Designing an antibody Fv against Streptomyces HU-beta

A surface that mixes opposite charges with nonpolar side chains poses a chemical problem: a binder must cover the greasy parts without burying a charge that has no partner. The site considered here, on the DNA-binding protein HU-beta from Streptomyces, is such a surface. Every structure and binding outcome below is computed, and none comes from measurement.

Target: MRRMDKTGLIEETVRRAGDGGSGPSAEETERVLDALFGTLEHAGVIAEALRRGEPVTVLGFGTFHAEDSRAVLQPGRALNEYITHDLPPDRP

Starting Fv: VH: QVQLVQSGAEVKKPGSSVKVSCKASGYTFTRYSINWVRQAPGQGLEWMGRVIPYNGKTDYAEKFKKRVTITADKSTSTAYMELSSLRSEDTAVYYCAREDLLFLGSIYWGQGTLVTVSS VL: EIVLTQSPDFQSVTPKEKVTITCSANSAVEGMYWYQQKPDQSPKLWVHGGSNLASGVPSRFSGSGSGTDFTLTINSLEAEDAATYYCHHLSELPETFGGGTKVEIK

This is the structural model for those sequences.
């Protein structure tokens, strides 16, 4: 079973963000992802919000929240509809 | 330009059925869901259901589930809503609307189809 | 099913005054959508995702709120803003609308 790791995530994000002709470098992308998700050394924006009891919602994608001392991702409707093949792929 | 053009007004008797069409143009029909929403005179908007043209999947509000059938014909880029066992309470304007799921709600609406149910 | 309760049902407001419309959901939604509807017309998307104005919507409109409580505000009412406003969620199926708020010029 193939898994997308952090390197793969960076590479695909750079590729997607550059579709309009101008996009971030891999280094810039990594810094943004590290700020958002954190690293082994530093909590990211999402973890800090959850620690304050603040859910993090990305409309359509889902909501991160804390539940009984656990971080939980509640998937959004649009994400679920896309991954169950209710919509054609973004890239025809 | 994106357009949704609906079939014309209808007058129906109680107990009969109505089938309203919604012809889409100006975009790739299979990439967006079609909602059906009705509005009784002087009343608010009521979601009836939707169809996903890509795979034909439907979802209906419980109130209509036993009487409504929503379909999509990819070859003609046309969605249909059929409501059976009509009652006077079904007198309403029926709208189709294109749902842009991730960010935009429903920007594009059909012009509405008045269905009048009277004895 | 998520029930949206709008308040008030009706407002008659002096021109240039502030209009506030609320929409409360009985459970949390990802975001709120607002529609403006004038007589004999289809609804028009007015605010999407809670606070984003649709194309062509004047800046005197704003949407705010999250979770269960949302507000549509007109900070200085103009004559052309007289309409009925509906809130709408699409966070789960079935989708639902609020009951509507009719705004008139006094």
């Amino acid at each position: 079973m193939r898994r997308m790791d952090k390197t793969g995530l960076i590479e695909e994000t750079v590729r997607r963000a550059g579709d309009g002709g101008s996009g971030p470098s891999a280094e810039e992308t990594e810094r943004v992802l590290d700020a958002l998700f954190g690293t082994l050394e530093h909590a990211g924006v999402i973890a800090e919000a959850l620690r304050r009891g603040e859910p993090v919602t990305v409309l359509g994608f889902g909501t991160f929240h804390a539940e009984d001392s656990r971080a939980v991702l509640q998937p959004g409707r649009a994400l679920n509809e896309y991954i169950t093949h209710d919509l054609p792929p973004d890239r025809p | 330009q994106v357009q949704l053009v609906q079939s014309g007004a209808e007058v129906k008797k109680p107990g009969s059925s109505v089938k309203v069409s919604c012809k889409a143009s100006g975009y790739t029909f299979t990439r967006y869901s079609i909602n059906w929403v009705r509005q009784a005179p002087g009343q608010g908007l009521e979601w009836m259901g939707r169809v996903i043209p890509y795979n034909g999947k439907t979802d209906y509000a419980e109130k209509f589930k036993k009487r409504v059938t929503i379909t999509a014909d990819k070859s003609t880029s046309t969605a249909y809503m059929e409501l059976s066992s009509l009652r006077s309470e079904d007198t309403a304007v029926y709208y189709c609307a294109r749902e842009d799921l991730l960010f935009l709600g429903s920007i594009y609406w059909g012009q509405g189809t008045l269905v009048t149910v009277s004895s | 099913e998520i029930v949206l309760t709008q308040s008030p049902d009706f407002q008659s407001v002096t021109p240039k005054e502030k209009v506030t419309i609320t929409c409360s959901a009985n459970s949390a939604v990802e975001g709120m959508y607002w529609y403006q509807q004038k007589p004999d017309q289809s609804p028009k998307l007015w605010v999407h995702g809670g606070s984003n104005l649709a194309s062509g919507v004047p800046s005197r409109f704003s949407g705010s709120g999250s979770g269960t409580d949302f507000t549509l505000t007109i900070n200085s009412l103009e004559a052309e803003d007289a309409a009925t406003y509906y809130c709408h969620h699409l966070s789960e199926l079935p989708e639902t609308f609020g009951g509507g708020t009719k705004v008139e010029i006094k």

Heavy and light chain residues carry the prefixes H: and L:, and target residues carry none. Numbering runs sequentially along each chain. In the starting design, H:E99 and L:E95 form salt bridges with the helical residue R77, H:R50 pairs with E81, and CDR-H1 and CDR-H2 lie along the loop from D86 to P89. This design is the first running best.

The H:T30Q, L:S91W mutant is predicted to bind far more weakly than the running best. The original residues only graze P88 and R77, respectively, and the mutant yields no reliable model of the complex. Tryptophan may be too bulky beside R77, but the two mutations cannot be judged separately.

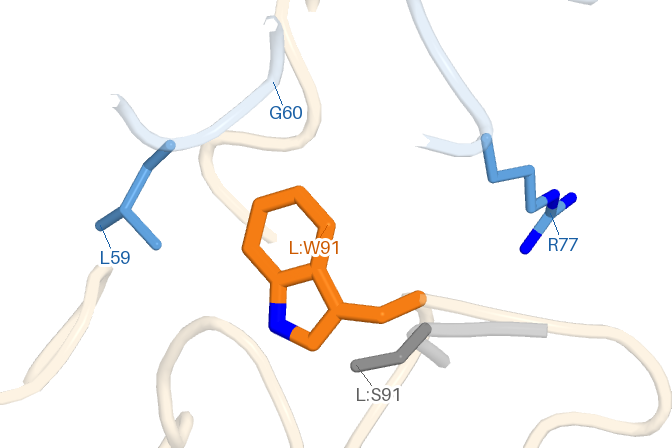
L:S91W near L59, G60 and R77, with the old side chain gray, the new one orange and target residues blue. The close-ups each come from a single predicted structure, whose polar contacts are dashed; a bond that most other predictions lack is treated as absent in the text.

Set against the running best, H:N55S with L:L90I comes out better in predicted binding. In CDR-H2, serine keeps asparagine's hydrogen bond to D86 and also packs against it, as if the shorter side chain allows a closer approach. L:I90 preserves a backbone hydrogen bond to R77. H:R31 gains a salt bridge with D90, while H:K57 trades its bridge with D86 for packing. Both mutations are carried forward.

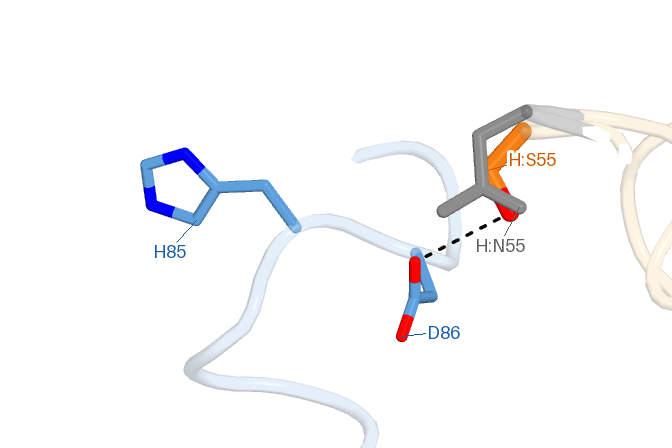
H:N55S beside H85 and D86.

For H:R31Y with L:S91V, the computation gives much weaker binding. In CDR-H1, arginine rests on P88, hydrogen bonds to the P89 backbone and pairs with D90, a charge interaction that tyrosine cannot supply. L:S91, at the edge of R77, loses its hydroxyl. No dependable pose emerges to show which matters more.

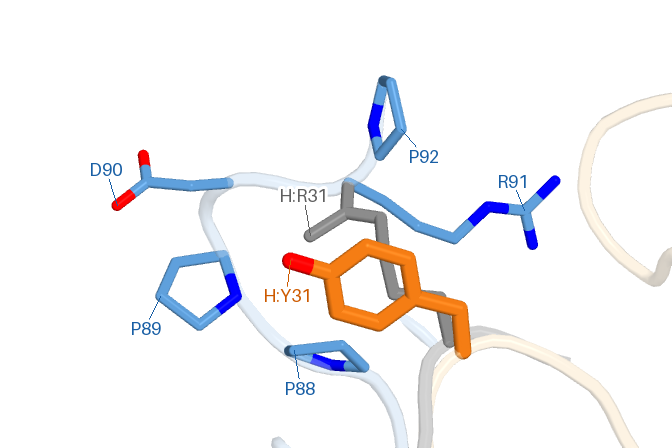
H:R31Y with the target stretch from P88 to P92.

The sequence containing H:L102W and H:I107E is predicted to bind more tightly. Leucine in CDR-H3 touches only A78, whereas tryptophan spreads over A78, L79 and Y82, and H:L101 now reaches L87. A broad ring suits this nonpolar helical face and is the likelier cause, since H:107 makes no lasting contact in either form. The pair joins the running best.

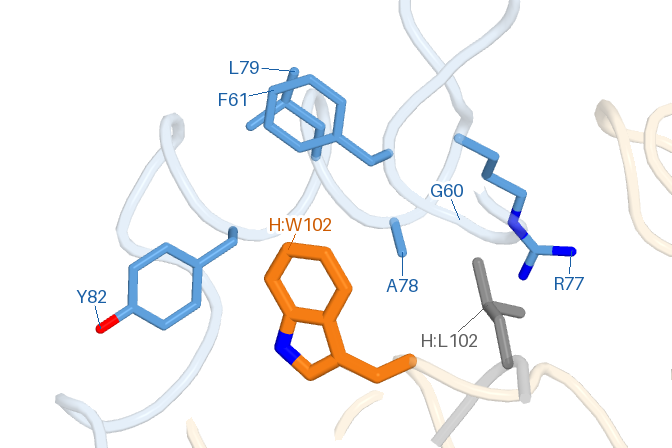
H:L102W among G60, F61, A78, L79 and Y82.

The binder with H:W102I and L:Y33R should bind far less avidly than the running best. Isoleucine removes the ring covering A78, L79 and Y82, and arginine introduces a charge where tyrosine brushes the nonpolar L59. Either could be harmful, and the complex cannot be modelled with confidence.

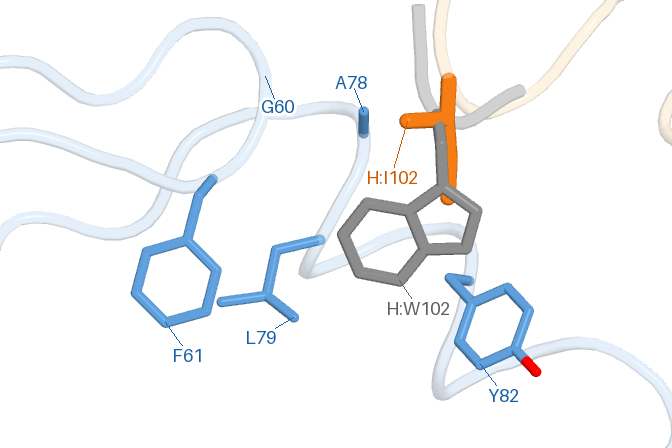
H:W102I with F61, A78, L79 and Y82.

The H:Y54R, L:L93V variant is a weaker predicted binder than the running best. Tyrosine lies against D86, L87 and P88, but arginine merely skims the loop and forms no salt bridge with D86. Valine likewise loosens leucine's hold on R77. New CDR-H3 contacts with R77 and R91 apparently do not repay the lost packing.

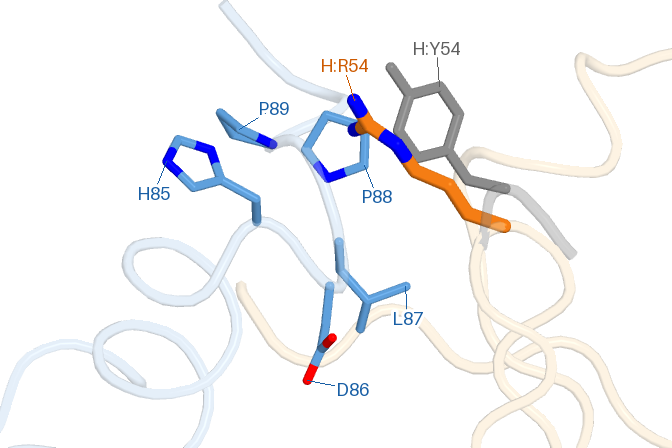
H:Y54R along the loop from H85 to P89.

Compared with the running best, H:I52H with H:S55H fares far worse in the prediction. H:52 shifts from D86 to L87 and P88. Histidine at H:55 bonds to the backbone of H85 and D86 but loses serine's bond to the D86 side chain, while H:K57 regains its salt bridge there. These contacts do not explain so large a drop.

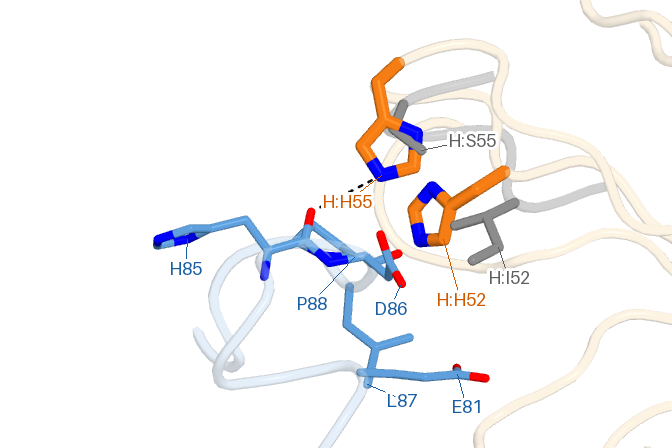
H:I52H and H:S55H near H85, D86, L87 and P88.

Computed binding for L:G31M with L:L93D is much weaker. Methionine adds bulk where glycine just meets L59, and aspartate replaces the leucine lying against R77. Although an acid might seem to suit arginine, H:E99 and L:E95 already serve that charge. With no credible pose, both crowding and excess charge remain conjectures.

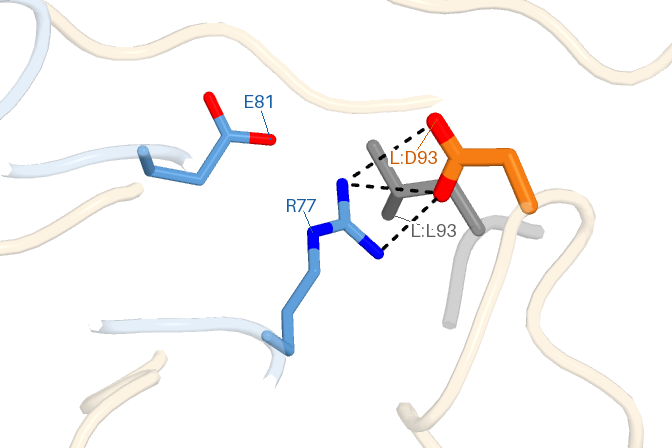
L:L93D near R77 and E81.

The sequence with H:L104G and L:L93N binds more tightly in the model. In CDR-L3, asparagine replaces packing on R77 with a hydrogen bond, offering a polar partner without another charge. Glycine removes a leucine that only grazes R77 and A78, perhaps letting the interface settle. H:Y54 extends to P89, H:K57 pairs with E81 and H:R50 packs against R77, although L:E30 loses its bond to the R77 backbone. Both mutations are kept.

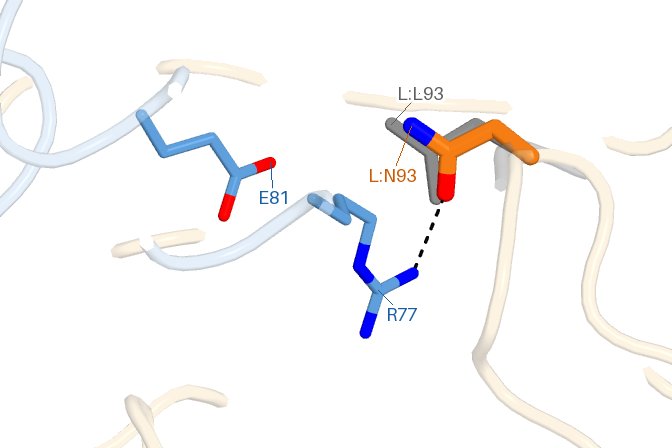
L:L93N beside R77 and E81.

The binder with H:Y54I and L:G50D is expected to bind far less avidly. Isoleucine retains L87 and P88 but falls short of P89, and aspartate makes no steady contact where glycine skims L59. The loss of a flat ring, or a charge near a leucine, may be responsible.

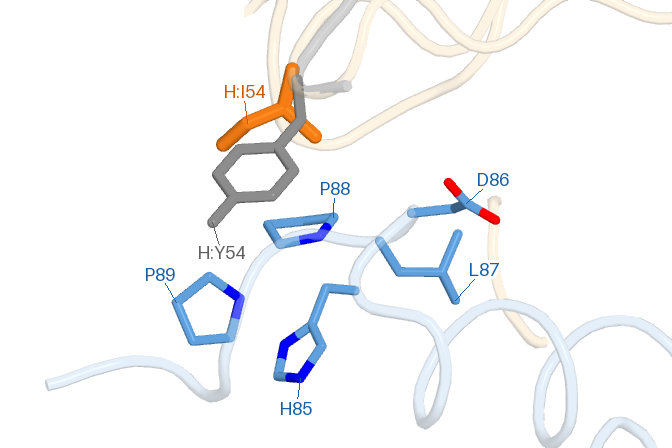
H:Y54I with L87, P88 and P89.

The H:Y54F, L:E92V variant and the running best are predicted to bind about equally. Phenylalanine covers L87, P88 and P89 just as tyrosine does, which suggests that the hydroxyl is dispensable. Valine gives up only a marginal contact with R77. The running best stays unchanged.

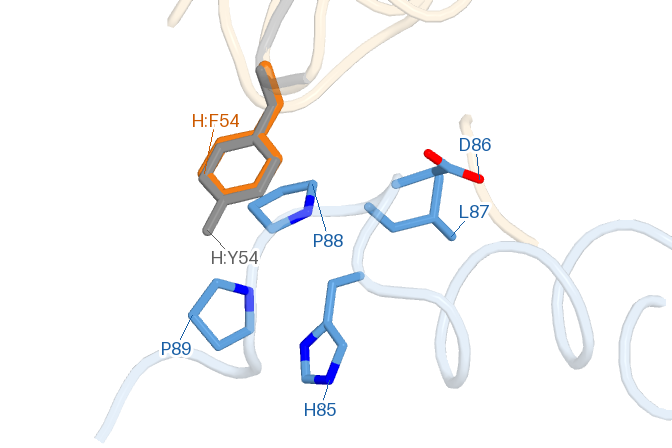
H:Y54F with L87, P88 and P89.

Relative to the running best, H:I52M with H:S55T is far worse by prediction. Methionine adds E81 to isoleucine's contacts with D86 and L87, but threonine loses serine's hydrogen bond to the D86 backbone. H:Y54 leaves P89, and H:K57 switches its salt bridge from E81 to D86. Even modest enlargement seems able to unsettle CDR-H2.

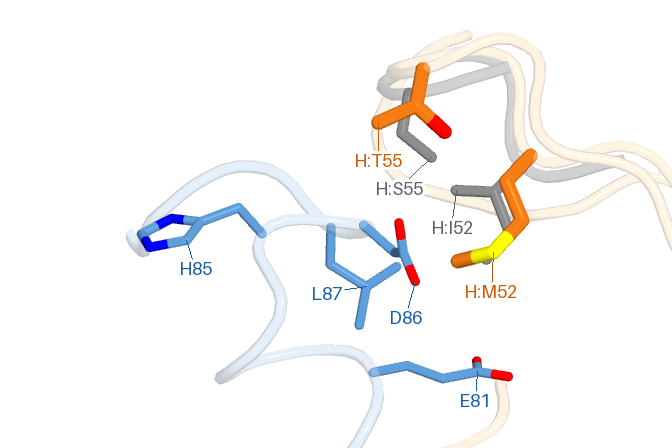
H:I52M and H:S55T near E81, D86 and L87.

The calculation for H:R50K with H:Y54V gives much weaker binding. Arginine pairs with E81 and lies against R77 despite their like charges. Lysine keeps the charge but lacks the flat guanidinium group, and valine lacks the ring that spans L87 to P89. No trustworthy pose is available to apportion the loss.

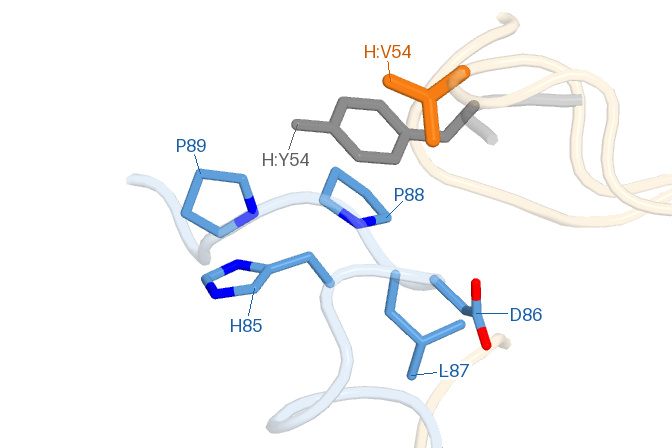
H:Y54V along the loop from H85 to P89.

The sequence carrying L:E30R and L:G49L is predicted to bind far more loosely. Arginine keeps glutamate's contact with T57 and adds T63, but forfeits the hydrogen bond to the G60 backbone. Leucine packs against L59, which glycine hardly reaches, and L:I90 loses its backbone bond to R77. The added bulk may displace the light chain.

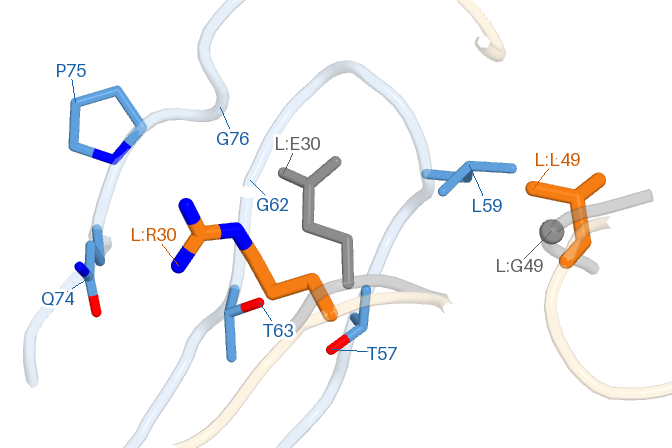
L:E30R and L:G49L near T57, L59 and T63.

The binder with H:Y54I and H:S55Y should bind much less avidly than the running best. Isoleucine now has no stable contact with the L87 to P89 stretch. Tyrosine at H:55 abandons D86 and its backbone hydrogen bond for E81 and H85, and H:I52 also leaves D86. CDR-H2 thus loses much of its modelled grip on the loop.

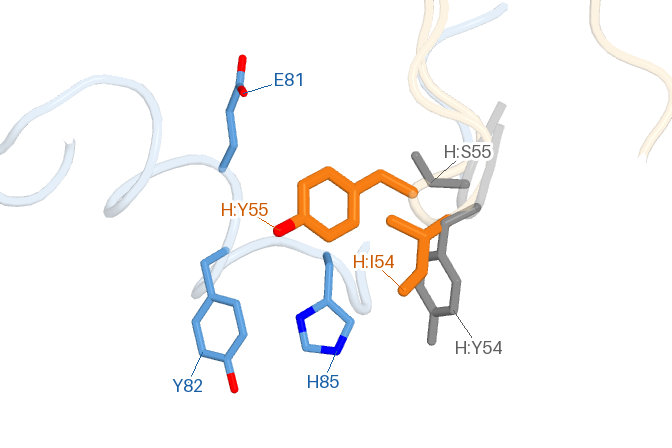
H:Y54I and H:S55Y near E81, Y82 and H85, with the old binder laid onto the new pose.

The H:S55Y, L:I90W variant is predicted to be weaker than the running best. Tyrosine packs against H85 and D86 but again lacks serine's hydrogen bond. Tryptophan keeps the backbone bond to R77 and adds packing there. H:D59 gains a salt bridge with R77, while H:R31 slips off P88 and H:I52 off D86. Retaining H:Y54 may explain why this loss is milder than the previous one.

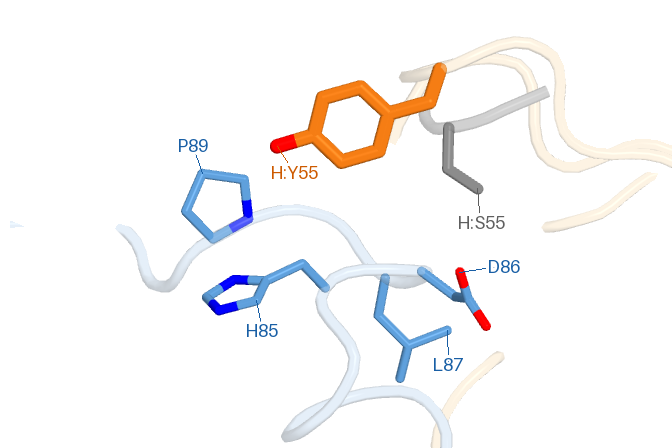
H:S55Y with H85, D86, L87 and P89.

Against the running best, L:E30H with L:E92A is roughly equivalent in predicted binding. Histidine leaves T57 and G60 to contact G62, T63, Q74 and G76, hydrogen bonding to T63 and the P75 backbone. Alanine drops a glancing contact with R77, and both L:I90 and L:N93 lose their hydrogen bonds to that residue. Gains and losses appear to cancel, and the pair is not kept.

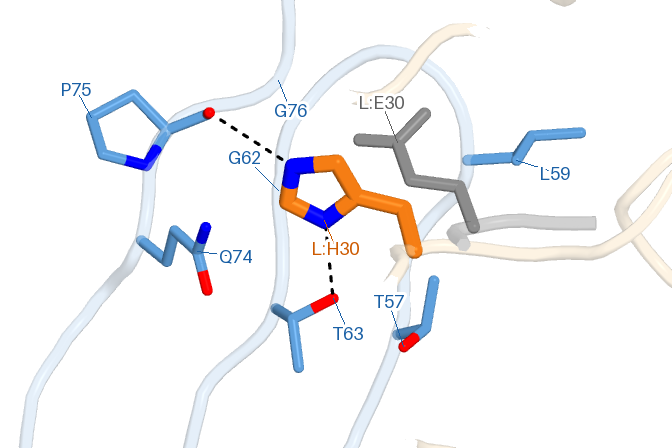
L:E30H among G62, T63, Q74, P75 and G76.

The best design overall carries H:N55S, H:L102W, H:L104G, H:I107E, L:L90I and L:L93N. It is predicted to bind far better than the start, with moderate confidence in the modelled interface.

Final Fv: VH: QVQLVQSGAEVKKPGSSVKVSCKASGYTFTRYSINWVRQAPGQGLEWMGRVIPYSGKTDYAEKFKKRVTITADKSTSTAYMELSSLRSEDTAVYYCAREDLWFGGSEYWGQGTLVTVSS VL: EIVLTQSPDFQSVTPKEKVTITCSANSAVEGMYWYQQKPDQSPKLWVHGGSNLASGVPSRFSGSGSGTDFTLTINSLEAEDAATYYCHHISENPETFGGGTKVEIK

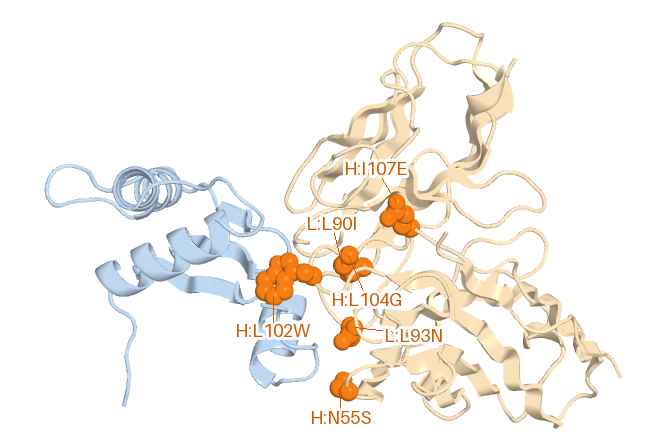
The whole final complex, with the target pale blue, the binder pale orange and side chains that differ from the start as orange spheres.

Because every mutant pairs two mutations, individual preferences remain inferences. On the target's helix, the predictions favor a large aromatic at H:102, covering A78, L79 and Y82 and reaching G60 and F61. They favor surrounding R77 with the acids H:E99 and L:E95, a neutral hydrogen bonding side chain at L:93 and the backbone of L:90, with little bulk at H:104. E81 is met by the bases H:R50 and H:K57. Along the target's loop, they favor a small serine at H:55 and isoleucine at H:52 against D86, tyrosine or phenylalanine at H:54 over L87 to P89, and arginine at H:31.

The predictions argue against losing either aromatic ring, enlarging H:52, H:55 or L:S91, and replacing the light chain glycines near L59 with bulky or charged residues. Extra contacts are not enough when they come at the expense of the fit around R77 and D86.